User: What chemical problem does a nanobody face at this site on the ATP synthase epsilon chain of Mycoplasma genitalium?

Target sequence: MKLLRFLVLSPSGIKLDKTIISAQVKTTEGYIGLNFNRAPLIAAIQSHLCKIIFADQTKREAIIGAGLMLIKKTEAKIFTENFVFADEVDINETLKRKTELERKIHHIKDAKLNVKIEQNLMFELLKLSSKKK

Starting nanobody: ELQLVESGGGLVQAGGSLTVSCAASGFTDYIIYMGWSRQAPGKERELVAAIYFGGGIYYADTVKGRFTISRDNAKNTLYLQMNSLKPEDTAMYYCAAKTLEAVDYSFTRYHYWGQGTQVTVSG

Structure prediction before any mutation:
Amino acid sequence: MKLLRFLVLSPSGIKLDKTIISAQVKTTEGYIGLNFNRAPLIAAIQSHLCKIIFADQTKREAIIGAGLMLIKKTEAKIFTENFVFADEVDINETLKRKTELERKIHHIKDAKLNVKIEQNLMFELLKLSSKKK
Amino acid sequence: ELQLVESGGGLVQAGGSLTVSCAASGFTDYIIYMGWSRQAPGKERELVAAIYFGGGIYYADTVKGRFTISRDNAKNTLYLQMNSLKPEDTAMYYCAAKTLEAVDYSFTRYHYWGQGTQVTVSG
């Protein structure tokens, strides 16, 4: 069986450390498939809904925020501030966070802060979209 | 996708007033803001006023106190009321929107612009 270690790291610690069969990850250059023995790659990723097939063949969807991905033969590491499984999304908390971001996203002259707030808003919108299935 | 169509531009004397309108149609998933930008010949485009989704309103310092932005949600129309107009307000006025739209299980930023409506202030 061809398995890949899939590791999601955030400033608050490890968010996921599991072996997987495959995942589809959205980079700034398009989607790439993760599986065993993929050529080494460093890629910037954008917020997306990621479909994951785990080693035990269970399938889950996760919302993965913008960040950086490092791929090796047997391992993929994602560094991101935002991660949640779609089935663990709390709609009320998500709406609260969305409202907080909306209050901040206006005439801000710092272009980096604007991009950051927009990325965080994208993550909350994806969480809401995942619950409408 | 959004389509934005401006109207209401024209010639006005200095000190006068004018209202420009923007009719929005089409589909988008999320509007971050709608607003007005202007561009005078040989100058860079500047954001003049905007209404953000959460209700926040922005005005450029050069128009604060003279211009009022508003939105009629029932008609999906954005307005800019311009009072105490000056010759330096002469420009093409563009309706603008910044959106987030779902693409392949992700969101992408889009900027939409109308064709513009000319405002000319003679003095």

Reply: It has to cover a greasy helical patch of leucine and methionine while accommodating nearby glutamates, which are costly to shield from water without a polar partner. Adjacent strands and loops offer backbone groups for hydrogen bonding. Every structure and outcome here is computed, not measured. Numbering is sequential along each chain, without an antibody scheme.

User: With the start as the running best, what does the mutation R109M do?

Reply: This candidate is predicted to bind far worse. In CDR3, R109 forms a salt bridge with target E118 and rests against it and M122. Methionine keeps a long, flexible chain but has no charge, which suggests the ion pair matters. The mutant has no reliable modelled pose, so its own contacts are unknown.

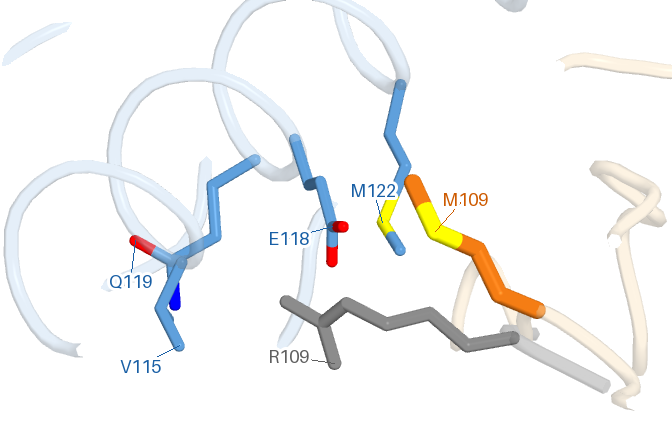
R109M is overlaid on the earlier pose, with the old side chain gray, the new one orange, and target V115, E118, Q119 and M122 blue. Each close-up shows one of several predicted models, with close polar atoms joined by dashes; the discussion ignores those that don't recur across predictions.

User: What about Y30F, in CDR1?

Reply: Predicted binding is greatly reduced. The binder's Y30 lies against target E102, L121 and L125 and hydrogen bonds to E102. Phenylalanine lacks only the hydroxyl, so that bond is the likely loss, although the candidate cannot be placed with confidence.

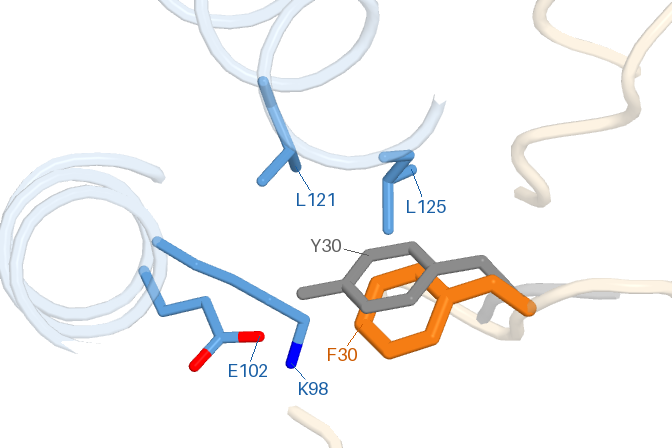
Y30F is laid onto the earlier pose beside target K98, E102, L121 and L125.

User: And Y30D?

Reply: It is predicted to bind much worse. No dependable pose emerges, but aspartate would remove the ring from the target's leucines and bring a negative charge near target E102.

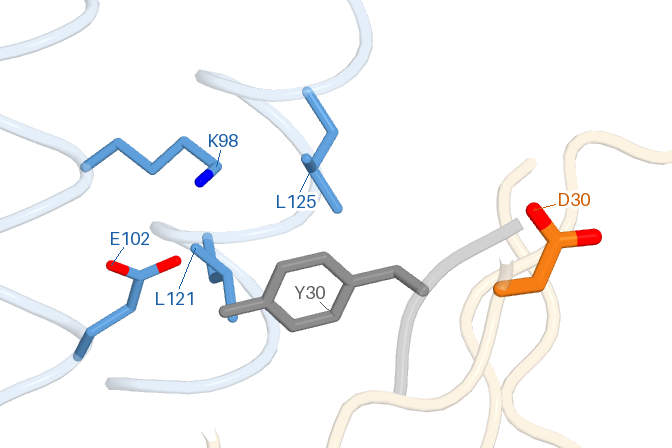
Y30D is superimposed on the earlier pose with target K98, E102, L121 and L125.

User: How does Y30P fare?

Reply: Predicted binding is sharply reduced. Proline can neither reach as far as tyrosine nor donate a hydrogen bond to target E102. It may also bend CDR1, though the modelled complex is too uncertain to tell.

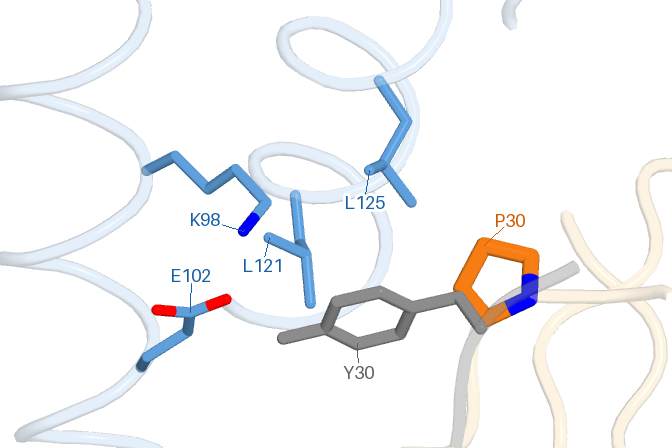
Target K98, E102, L121 and L125 accompany Y30P, placed on the earlier pose.

User: What happens with D104S, in CDR3?

Reply: The candidate is predicted to bind worse. Binder D104 sits against target Y31 and makes a backbone hydrogen bond to it. Serine has the same backbone, so reduced packing or a changed loop shape may be responsible. There is no trustworthy pose to settle it.

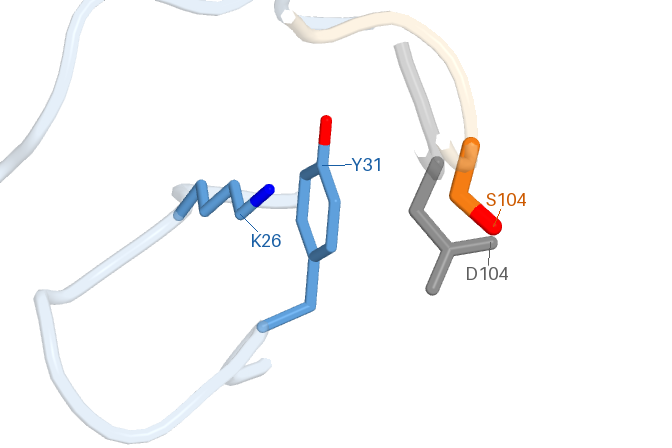
D104S is shown with target K26 and Y31.

User: And its neighbor, V103D?

Reply: Predicted binding is reduced. The binder's V103 hydrogen bonds through its backbone to target K26. An aspartate might seem a good match for that lysine, but a backbone contact does not mean the side chain can reach it. The new arrangement is unresolved; perhaps branched valine helps hold the loop in shape.

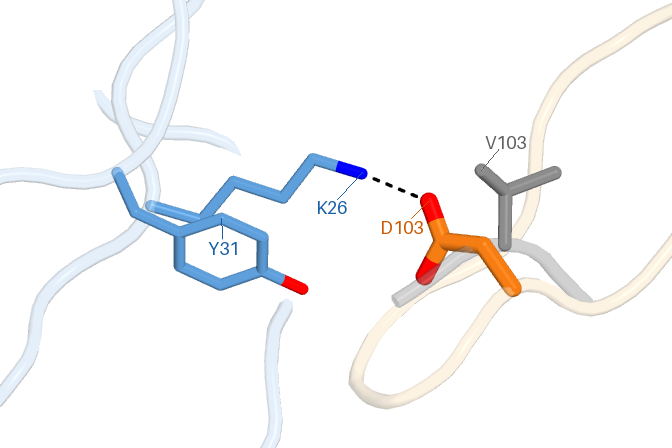
V103D appears beside target K26 and Y31.

User: What does L100F do?

Reply: It is predicted to bind worse. L100, in CDR3, nestles against target L121, M122 and L125. Phenylalanine is also hydrophobic, so the difficulty is plausibly its larger, flat shape, an inference with no firm pose behind it.

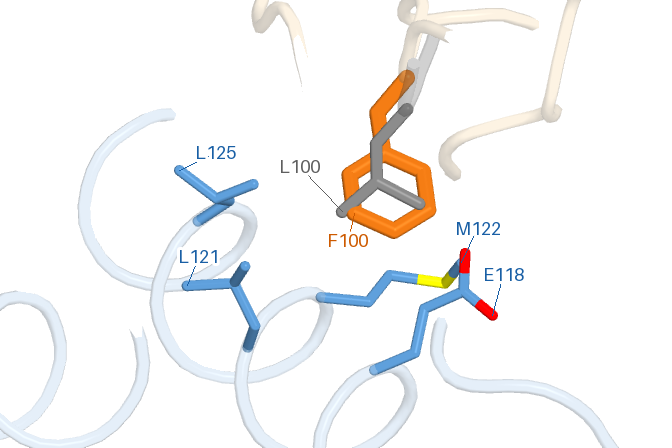
L100F is drawn with target E118, L121, M122 and L125.

User: How about Y52R, in CDR2?

Reply: This mutation reduces predicted binding. The tyrosine leans on target I105 and H106, and a flexible, charged arginine probably covers that loop less well. Where the arginine ends up is uncertain.

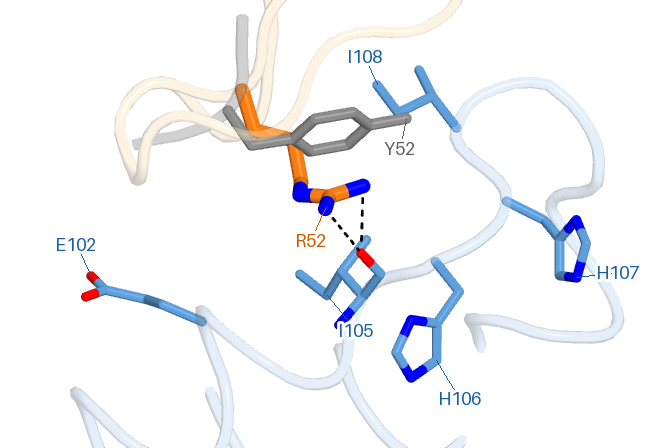
Y52R is shown with target E102, I105, H106, H107 and I108.

User: What is the result for Y30L?

Reply: The candidate is predicted to bind far worse. Leucine could in principle suit target L121 and L125, but offers E102 no hydrogen bond. Its placement is unreliable, yet as with phenylalanine, hydrophobicity alone seems insufficient.

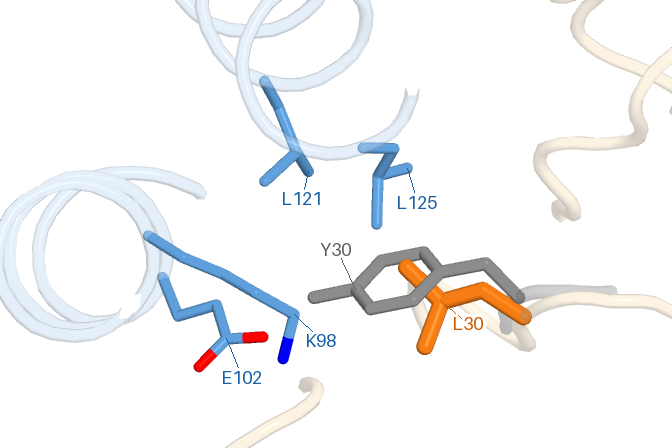
Y30L is overlaid on the earlier pose near target K98, E102, L121 and L125.

User: And K98R, in the binder's CDR3?

Reply: Predicted binding is reduced. Binder K98 makes a salt bridge with target E118. Arginine preserves the charge, so its broader tip may fit poorly where binder R109 engages the same glutamate. Without a settled pose, that remains conjecture.

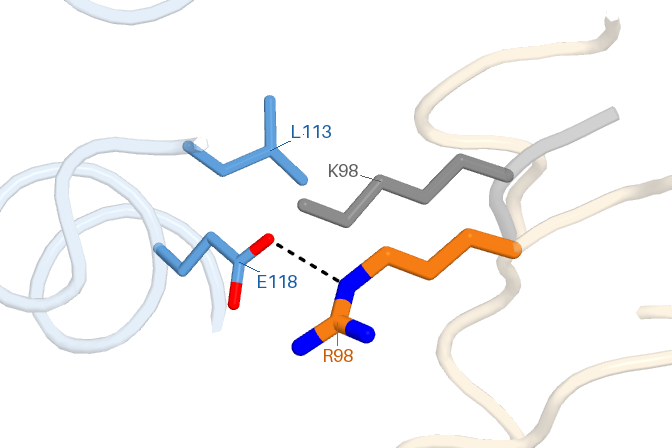
The binder's K98R appears with target L113 and E118.

User: What does Y30R give?

Reply: It is predicted to bind much worse, and the start remains the running best. Arginine could conceivably pair with target E102, but no convincing pose supports this. It presumably cannot reproduce tyrosine's combined fit to the glutamate and the leucines.

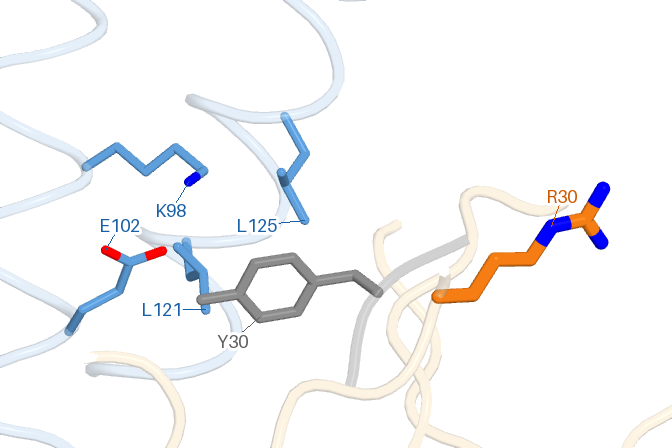
Y30R is set on the earlier pose with target K98, E102, L121 and L125.

User: What about A102L, in CDR3?

Reply: Predicted binding is greatly improved, and this candidate becomes the running best. The alanine has no consistent contact with the target, while leucine just grazes target L126 and S129. Elsewhere, binder L100 loses contact with target L125, and binder R109 stops packing against E118 but keeps the salt bridge. These contacts do not explain so large a gain. Leucine may extend the hydrophobic surface or steady CDR3.

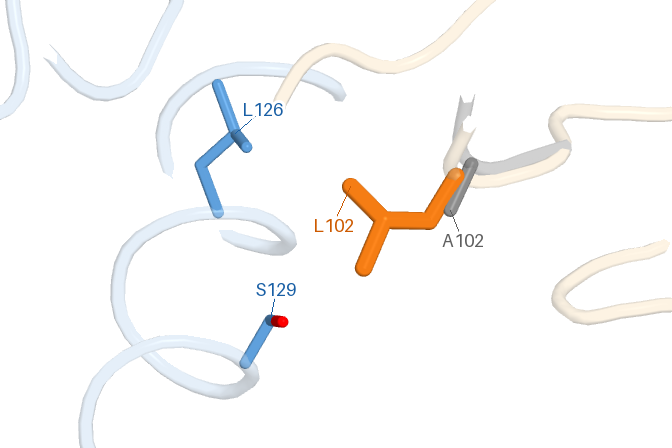
A102L is shown beside target L126 and S129.

User: With A102L carried forward, what does F53S do?

Reply: The candidate is predicted to bind better, making A102L+F53S the running best. In CDR2, F53 presses against target E102, whereas serine only brushes E102 and I105. Removing a greasy ring from beside a carboxylate may leave that charge better hydrated.

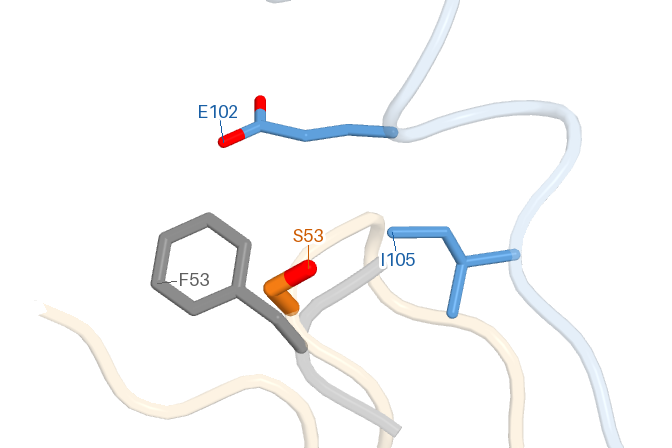
F53S is drawn with target E102 and I105.

User: And Y30W on that background?

Reply: Predicted binding is greatly reduced, so the mutation is dropped. In the running best, Y30 contacts target K98, E102, L121 and L125 and hydrogen bonds to E102. Tryptophan keeps much of this packing but loses both L121 and the hydrogen bond. Binder Y52 gains a hydrogen bond to the backbone of target H107, which apparently does not compensate.

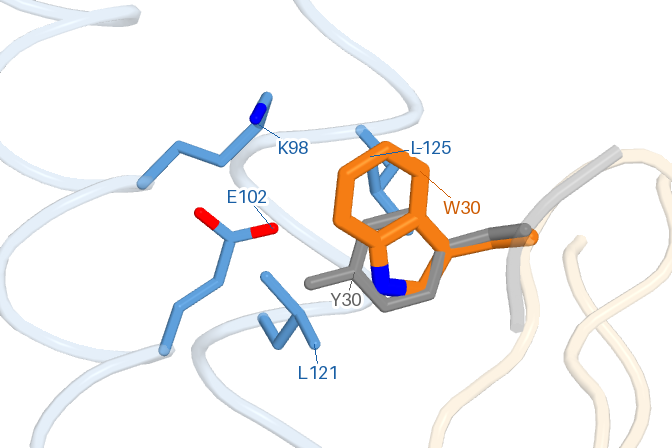
Y30W appears with target K98, E102, L121 and L125.

User: How does Y58F, in CDR2, compare with the running best?

Reply: Predicted binding is essentially unchanged, and Y58 is kept. Either ring rests against target H107, suggesting that this hydroxyl, unlike the one on binder Y30, contributes little.

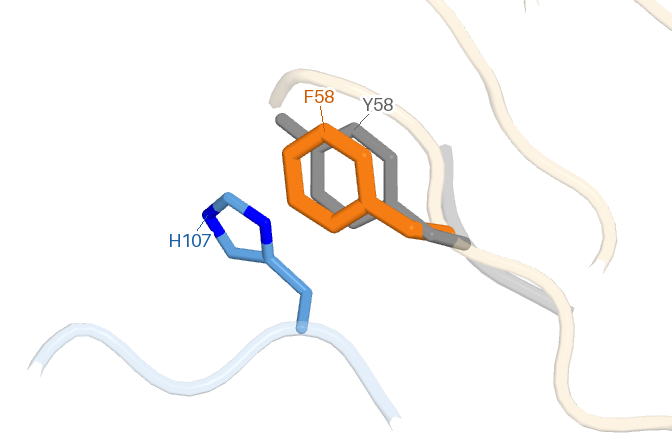
Y58F is shown next to target H107.

User: Which candidate is best overall?

Reply: A102L+F53S, which is predicted to bind far better than the start and has a confidently modelled interface.

Its sequence: ELQLVESGGGLVQAGGSLTVSCAASGFTDYIIYMGWSRQAPGKERELVAAIYSGGGIYYADTVKGRFTISRDNAKNTLYLQMNSLKPEDTAMYYCAAKTLELVDYSFTRYHYWGQGTQVTVSG

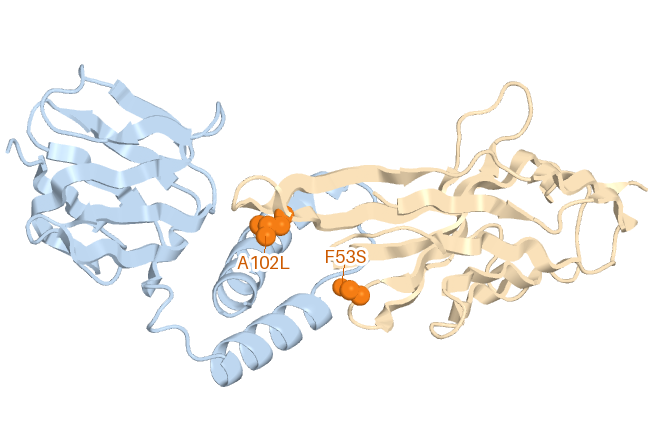
The whole final complex shows the target in pale blue and the binder in pale orange, with the A102L and F53S side chains as orange spheres.

User: What does this target want from a binder?

Reply: The predictions favor tyrosine at binder position 30, with its ring on the target's leucines and its hydroxyl at E102. They favor binder K98 and R109 as partners for target E118, leucine at 100 against target L121 and M122, and Y52 on the target's I105 to H107 loop. Position 58 accepts tyrosine or phenylalanine.

In CDR3, V103 and D104 are preferred beside target K26 and Y31. The modelled interface also includes binder Y105 pairing its backbone with target L49, S106 bonding to the backbone of target S47, and F107 covering target M122, L125 and L126, though no mutation tests these three.

Where contact is light, the predictions favor leucine over alanine at binder 102 and small, polar serine over phenylalanine at 53. They disfavor replacing Y30, removing the charge at 109, adding charge at 52 or 103, and enlarging 98 or 100, even with chemically similar side chains.